# Reading an Antibody Interface on Toxin CcdB, One Replacement at a Time

The target is the toxin CcdB.

Target sequence: MVIRRFDVYRNPEPRSTRSFPYLLVIQSELLDALPTVVVVPLVRTSMLGGRPAERLNPELIVDGEKVYMLTQQLGAVSIKSLTKYLSNLDAARDVITLALDFLFTGI

Starting antibody, heavy and light variable chains: VH: QVQLVQSGAEVKKPGASVKVSCKASGYTFTLPPIHWVRQAPGQGLEWIGEFITRDDETNYNEKFKSKATMTVDTSTNTAYMELSSLRSEDTAVYYCASLLVDLDGSFKAYWGQGTLVTVSS VL: DIQMTQSPSSLSASVGDRVTITCSASSSVGSVYWYQQKPGKAPKLLIYDTDSLQSGVPSRFSGSGSGTDYTFTISSLQPEDIATYYCQQLDYLPLTFGQGTKVEIK

Here is the predicted structure of the unmutated complex.
Amino acid sequence: MVIRRFDVYRNPEPRSTRSFPYLLVIQSELLDALPTVVVVPLVRTSMLGGRPAERLNPELIVDGEKVYMLTQQLGAVSIKSLTKYLSNLDAARDVITLALDFLFTGI
Amino acid sequence: QVQLVQSGAEVKKPGASVKVSCKASGYTFTLPPIHWVRQAPGQGLEWIGEFITRDDETNYNEKFKSKATMTVDTSTNTAYMELSSLRSEDTAVYYCASLLVDLDGSFKAYWGQGTLVTVSS
Amino acid sequence: DIQMTQSPSSLSASVGDRVTITCSASSSVGSVYWYQQKPGKAPKLLIYDTDSLQSGVPSRFSGSGSGTDYTFTISSLQPEDIATYYCQQLDYLPLTFGQGTKVEIK
């Protein structure tokens, strides 16, 4: 099935659910022929030890939970591993896109 | 470098209370979650609870809910744990620890040096 | 509450021996964390997320497992590895530790 940009999935890795609960899809759905998808980990705001960078690590809301987008920790995962869909954060597209632009261009 | 420095050893009589402090140094942002762990002499580690600073939220192990009170002073980056109605079985080393995720995604654990609380008549 | 049971509770081995400690959870957890504690010192995290080695920890330490069954291994025991080792789960409150495994040199 098509994974859409800004979909949020539960992290499929057996990790602490207190730290990295969610993955944010940042890849365009127009690239749906690829077997992998680029994601950004979301960390609960309560668990982050370092200072979030204002533009790079924006605060987002997933199912009522506050998270930081760890943009600099983006990676690729198998599309088959993403099975637990939660929500879509298109409403925060400007903030997410600004973080991605800052990561890649510094502007 | 993040360090957790705890207050010194305490000797108390049964029925008294004690307040152990845990000061974070080397940290330039909001104090991360602080956990409290005890270790009775010759025994293992036992989780007392956590204070989640950013959410002003506490979670206690039910075993300690009536014994321990955890607070944080964000102006000094110091966590406190008060133990009330001390009994001899409360004699232990009490640790503070910060369990967190860094900006590189790695998990980190920072431990204080421990505070010996001795309860004797 | 998730009970974490370590085995053995103590062991004695020679320098160079392979040492294996198991940690069994009373119900499934996502991962475990392994600590080393030397006498008079605070616990030190060696392995996080079951199999990830903490920075500065020697490669002779390793972890594995999933679900309820987890293993900690020292591939070649060194004299400085004399300590008590604890597993911990962080997925469910209350957070719980194993009872510890004391490792000594013969």

Every structure and every outcome below is computed, not measured: the effects come from predicted complexes judged at the binding interface. Residues are numbered sequentially along each chain.

## Heavy-chain D104->P

Problem: Heavy-chain D104 sits in CDR-H3, where its backbone hydrogen-bonds to target Q73. What happens when proline takes its place in the starting design?

Solution: The mutant ranks worse in the predictions, so the starting design remains the best design so far. The model can't place P104 with confidence, so no new contact can be read. A likely reason is that proline's rigid ring disturbs a spot where the backbone itself does the bonding.

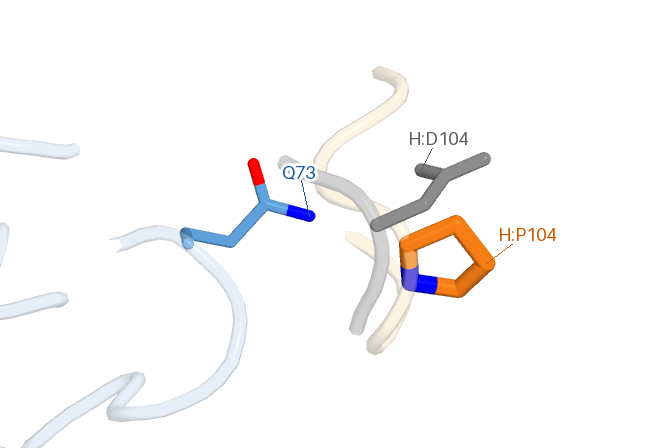
Heavy-chain D104->P near target Q73, with the old side chain in gray, the new one in orange and the target in blue. Each close-up shows one of several predicted models, with close polar atoms joined by dashes; the text follows the consensus of the predictions, so the two can differ.

## Heavy-chain I52->Q

Problem: Heavy-chain I52, in CDR-H2, makes only slight contact with target S46. Would a longer, polar glutamine do more here?

Solution: By the model, this mutant is less likely to bind, and I52 stays. Q52 grazes target R18 as well as S46, but gains nothing firm. Elsewhere, light-chain D91 loses its side-chain hydrogen bond to the backbone of target T17. That loss may matter more than the small local change, though the contacts don't settle it.

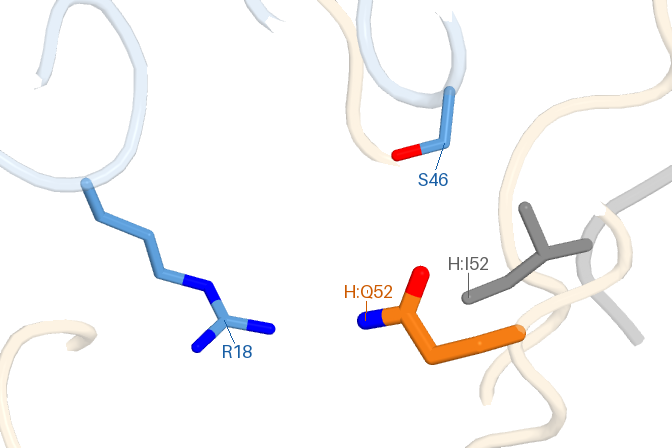
Heavy-chain I52->Q beside target R18 and S46.

## Light-chain G30->S

Problem: Light-chain G30, in CDR-L1, has no side chain and only brushes target P14 and R15. What could a small hydroxyl group add?

Solution: The replacement is expected to help, and S30 is carried forward in the new best design so far. The serine side chain now hydrogen-bonds to the backbone of target R15. The likely gain is a polar contact that glycine had no side chain to make.

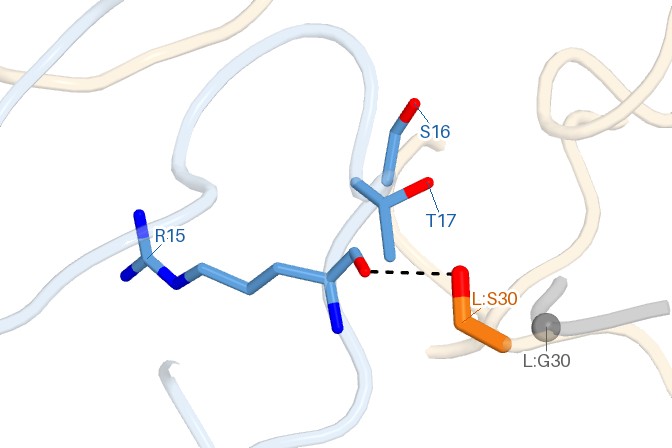
Light-chain G30->S near target R15, S16 and T17.

## Light-chain L90->R

Problem: Light-chain L90, in CDR-L3, hydrogen-bonds through its backbone to target R18. Does an arginine side chain fit at this position?

Solution: The modelled interaction gets much weaker, and L90 is kept. R90 has no reliable placement in the model. One plausible reason is charge: the new arginine puts a second positive group close to target R18, and like charges repel.

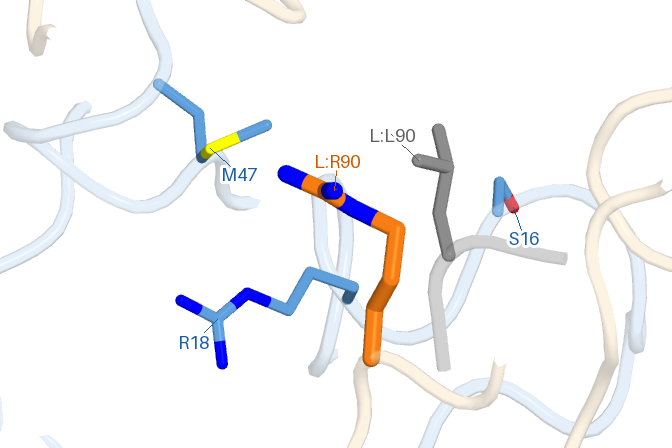
Light-chain L90->R near target S16, R18 and M47.

## Heavy-chain P32->L / L99->G / L100->T / D102->Y

Problem: Four heavy-chain residues change together. P32, in CDR-H1, lightly touches target S46 and L48. The others are in CDR-H3: L99 grazes target M47, L100 packs against target G49, and D102 brushes target L48 and L70. How does the group fare?

Solution: This mutant ranks far worse, and none of the four is kept. The model is unsure where any of the new residues sit, so the contacts can't say which replacement does the harm.

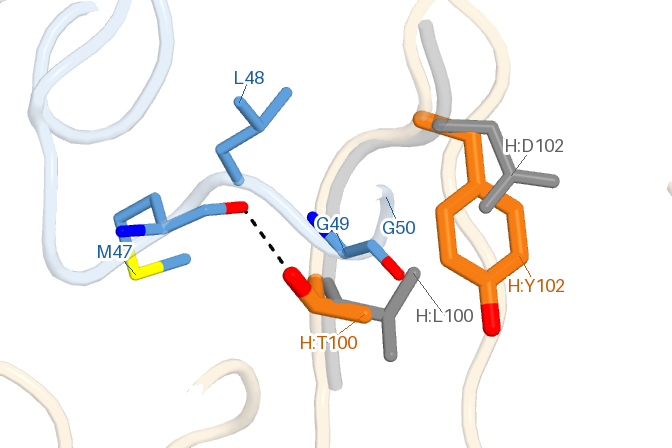
Heavy-chain L100->T and D102->Y near target M47, L48, G49 and G50.

## Heavy-chain F29->W

Problem: Heavy-chain F29, in CDR-H1, packs against target G50, R51 and P52. Is there room for tryptophan, a larger aromatic?

Solution: The mutant is more likely to bind, by the model, and W29 joins S30 in the best design so far. W29 keeps all three of those contacts and adds target Y68. Its broader aromatic surface probably accounts for the extra reach.

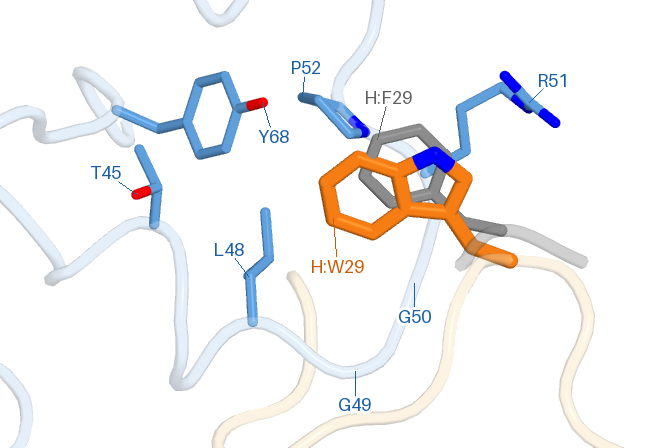
Heavy-chain F29->W among target T45, L48, G49, G50, R51, P52 and Y68.

## Heavy-chain R54->K

Problem: Heavy-chain R54, in CDR-H2, packs on target S46, and its side chain hydrogen-bonds to the backbone of target T45, S46 and L48. Lysine is also positively charged. Is charge enough?

Solution: Alone, this replacement is expected to hurt, so R54 stays. K54 packs on target T45, but the hydrogen bonds are gone from the model. Arginine's larger polar group can bond to several partners at once, which may be what lysine fails to replace.

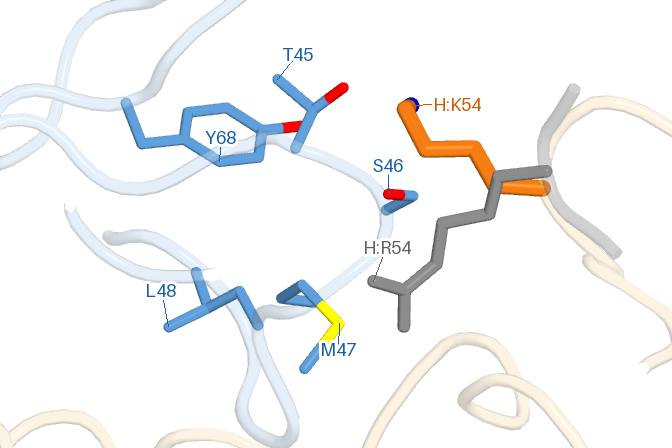
Heavy-chain R54->K near target T45, S46, M47, L48 and Y68.

## Heavy-chain H35->T / R54->Y / L103->F and light-chain D49->E

Problem: Heavy-chain H35 (CDR-H1) only grazes target R18. R54 has the bonds just described. L103 (CDR-H3) packs on target L48 and G50, while its backbone hydrogen-bonds to target Q72. Light-chain D49 (CDR-L2) packs on target R15. What do the four replacements do together?

Solution: The modelled interaction gets much weaker, and all four are dropped. Yet the contacts look busy: F103 spreads over target L48, G50, R51, P52, N57, Y68 and L70, Y54 keeps a hydrogen bond to the backbone of L48, and E49 reaches target R15 and S16. T35 has no lasting contact, and W29 loses target Y68. The contacts don't explain so large a drop, and more of them is clearly no guarantee.

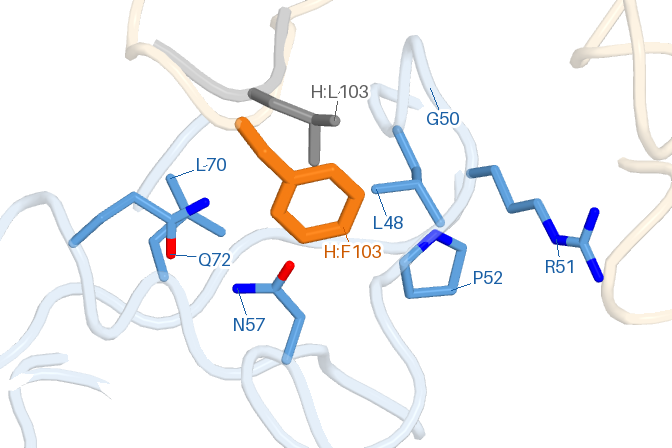
Heavy-chain L103->F among target L48, G50, R51, P52, N57, L70 and Q72.

## Heavy-chain P33->A

Problem: Heavy-chain P33, in CDR-H1, packs on target M47. Can the smaller alanine stand in?

Solution: The mutant ranks worse, so P33 remains. A33 only skims target S46. Neighbouring P32 picks up target S46, M47 and L48, but W29 lets go of target P52 and Y68, and R54 loses its bond to the backbone of S46. Alanine probably fills too little space to hold this arrangement.

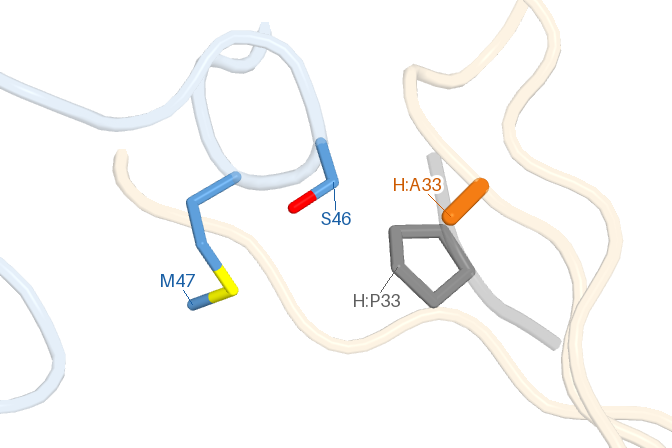
Heavy-chain P33->A near target S46 and M47.

## Heavy-chain L103->D

Problem: Heavy-chain L103 packs its side chain on target L48 and G50, and its backbone bonds to target Q72. What if the side chain becomes charged?

Solution: Binding is predicted to be much less likely, and L103 stays. The backbone bond to Q72 survives, but the packing on L48 and G50 disappears. A charged aspartate is a poor match for the greasy side chain of target L48, which is the likely reason.

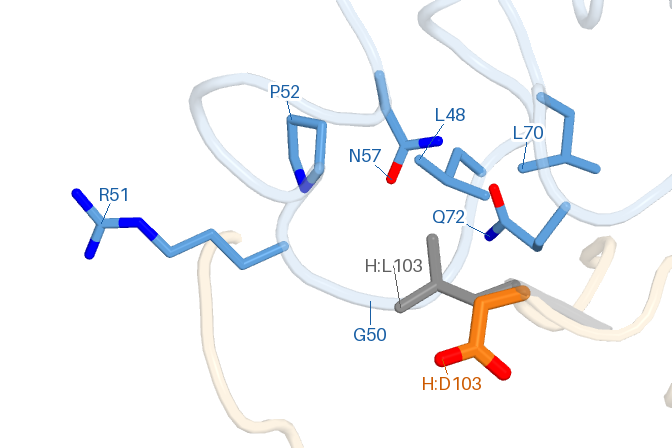
Heavy-chain L103->D among target L48, G50, R51, P52, N57, L70 and Q72.

## Light-chain S31->I

Problem: Light-chain S31, in CDR-L1, packs on target R15. Does a bulkier, greasy isoleucine improve the fit?

Solution: It is expected to hurt, and S31 is kept. I31 touches more of the target, packing on P14, R15 and S16, and still ranks worse. A greasy side chain may simply suit the charged and polar surface of R15 and S16 less well.

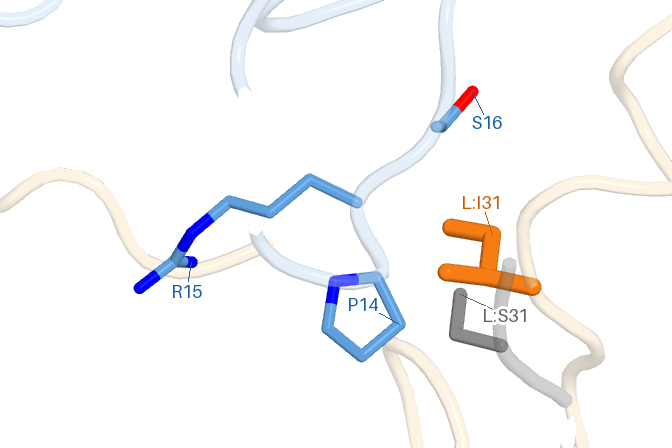
Light-chain S31->I near target P14, R15 and S16.

## Heavy-chain E50->D / R54->G / L103->Y and light-chain S30->F

Problem: Heavy-chain E50, in CDR-H2, forms a salt bridge with target R18. R54 and L103 hold the contacts already described, and light-chain S30 lightly touches target P14, R15 and T17. What follows when all four change?

Solution: This mutant falls far behind the best design so far, which stands unchanged. None of the new residues has a dependable position, so blame can't be assigned to any one of them.

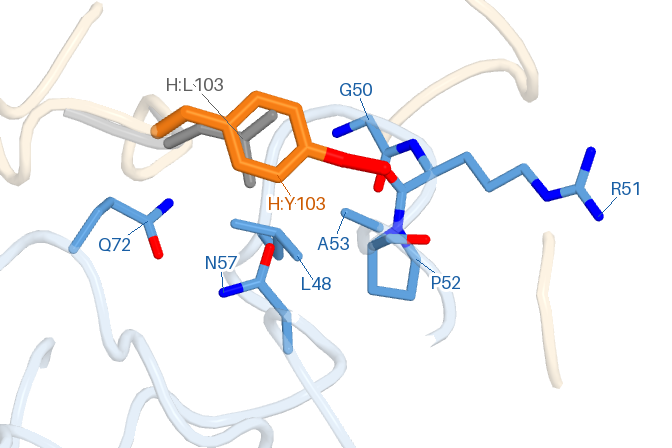
Heavy-chain L103->Y among target L48, G50, R51, P52, A53, N57 and Q72.

## Light-chain D49->L

Problem: Light-chain D49 packs on target R15, pairing negative with positive. Can leucine hold the same spot?

Solution: The modelled interaction gets much weaker, and D49 stays. L49 packs on target R15 and S16, and its backbone bonds to R15. Heavy-chain L103, however, loses target G50, V101 loses S19, and R54 loses its bond to the S46 backbone. Leucine has no charge to offer an arginine, which probably contributes.

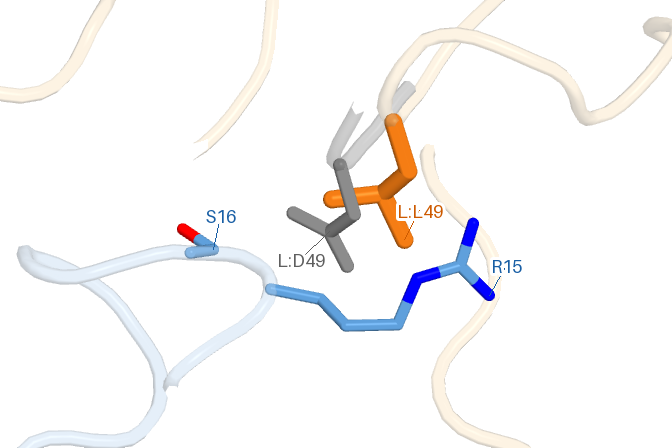
Light-chain D49->L near target R15 and S16.

## Light-chain S31->M

Problem: Light-chain S31 is tested again beside target R15, now with long, flexible methionine. Does flexibility help?

Solution: The mutant is less likely to bind, by the model, so serine stays. M31 finds no stable contact with the target. As with isoleucine, a greasy side chain seems ill suited to this polar edge.

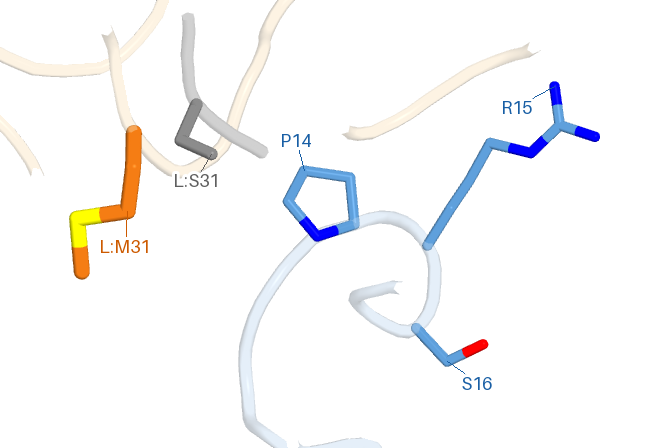
Light-chain S31->M near target P14, R15 and S16.

## Light-chain D91->L

Problem: Light-chain D91, in CDR-L3, hydrogen-bonds to target T17. What if leucine replaces it?

Solution: The mutant ranks far worse, and D91 is retained. L91 still packs on T17 but can't form a side-chain hydrogen bond, and that lost polar contact is the likely cost.

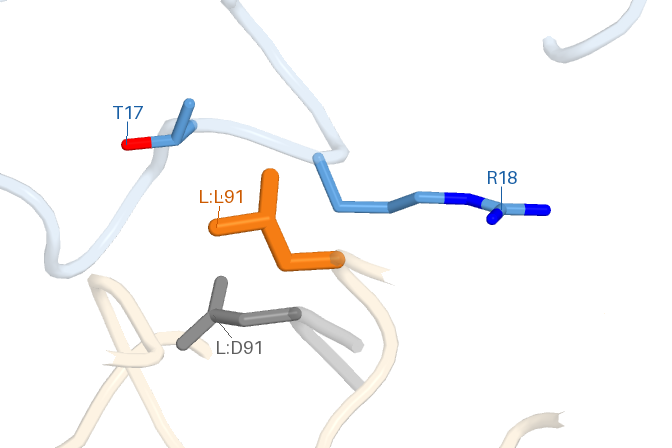
Light-chain D91->L near target T17 and R18.

## Heavy-chain R54->K / L100->Y / G105->A and light-chain D49->Y

Problem: Heavy-chain R54 bonds to the target backbone at T45, S46 and L48. L100 packs on target G49, G105 brushes target F20 and Q73, and light-chain D49 packs on target R15. How do these four replacements perform together?

Solution: The group is expected to help, and all four join W29 and S30 in the new best design so far. K54 again keeps only packing on T45, and Y100 still packs on G49. A105 now packs on F20 and Q73, and Y49 covers R15, S16 and F20. The added packing may outweigh the lost R54 bonds, but no single replacement can take the credit.

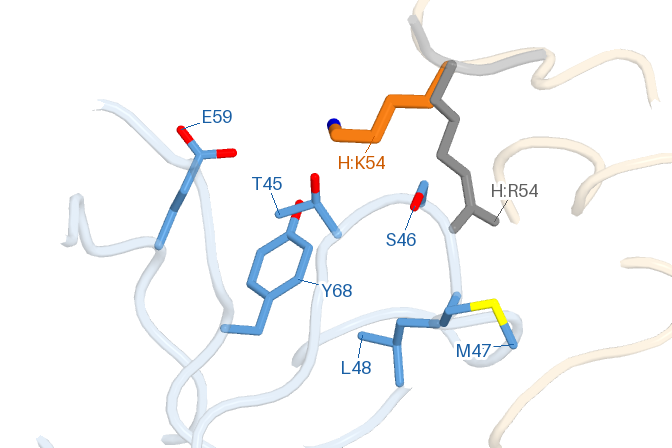
Heavy-chain R54->K near target T45, S46, M47, L48, E59 and Y68.

## Heavy-chain V101->L

Problem: Heavy-chain V101, in CDR-H3, packs on target F20, V43 and M47, and its backbone pairs with the backbone of target M47 and G49. Does one more carbon help?

Solution: The replacement ranks worse, and V101 stays. The backbone pairing holds, but L101 trades packing on M47 for L48. Light-chain D91 even gains a bond to T17. Leucine's extra size may fit this spot less snugly.

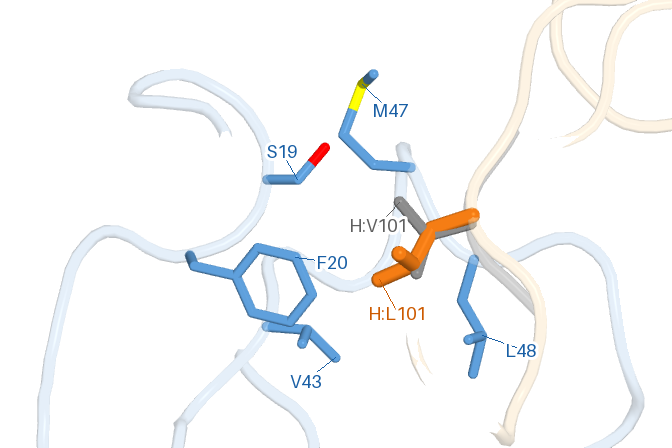
Heavy-chain V101->L among target S19, F20, V43, M47 and L48.

## The final design

The overall best carries heavy-chain F29->W, R54->K, L100->Y and G105->A, with light-chain G30->S and D49->Y. It ranks far better than the starting design in the predictions.

Final antibody, heavy and light variable chains: VH: QVQLVQSGAEVKKPGASVKVSCKASGYTWTLPPIHWVRQAPGQGLEWIGEFITKDDETNYNEKFKSKATMTVDTSTNTAYMELSSLRSEDTAVYYCASLYVDLDASFKAYWGQGTLVTVSS VL: DIQMTQSPSSLSASVGDRVTITCSASSSVSSVYWYQQKPGKAPKLLIYYTDSLQSGVPSRFSGSGSGTDYTFTISSLQPEDIATYYCQQLDYLPLTFGQGTKVEIK

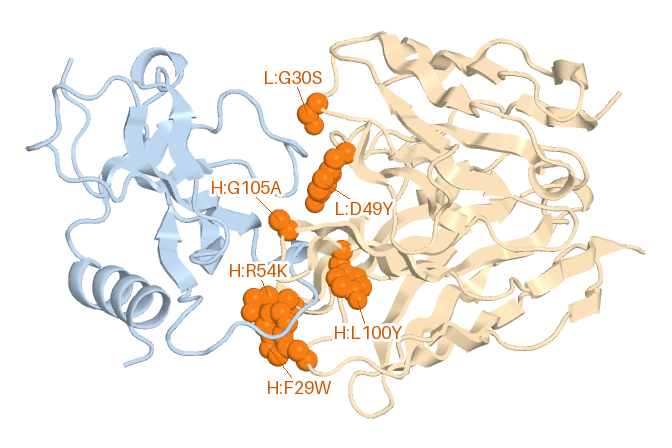
The whole final complex, with the target in pale blue, the binder in pale orange and the side chains that differ from the start as orange spheres.

## What this target wants from a binder

The predictions favor a heavy chain that packs closely on the target's 43-52 stretch. Position 29 favors a large aromatic, with tryptophan ahead of phenylalanine. Position 33 favors proline over alanine, and 101 favors valine over leucine. Position 103 favors leucine: aspartate alone is strongly disfavored, while phenylalanine and tyrosine appear only in failing groups, so their own effects are unknown. At 104, avoid proline.

Position 54 needs care. Lysine alone ranks worse than arginine, yet it belongs to the winning group, so its partners may compensate. Heavy-chain E50 keeps a salt bridge with target R18 in the final model, and the only test of changing it came within a group.

On the light chain, the predictions favor small polar serines at 30 and 31 along target R15 to T17, with greasy replacements at 31 disfavored. Aspartate suits 91, and arginine should be avoided at 90, near target R18. At 49, leucine is strongly disfavored. Tyrosine sits there in the final design, but its separate contribution remains untested.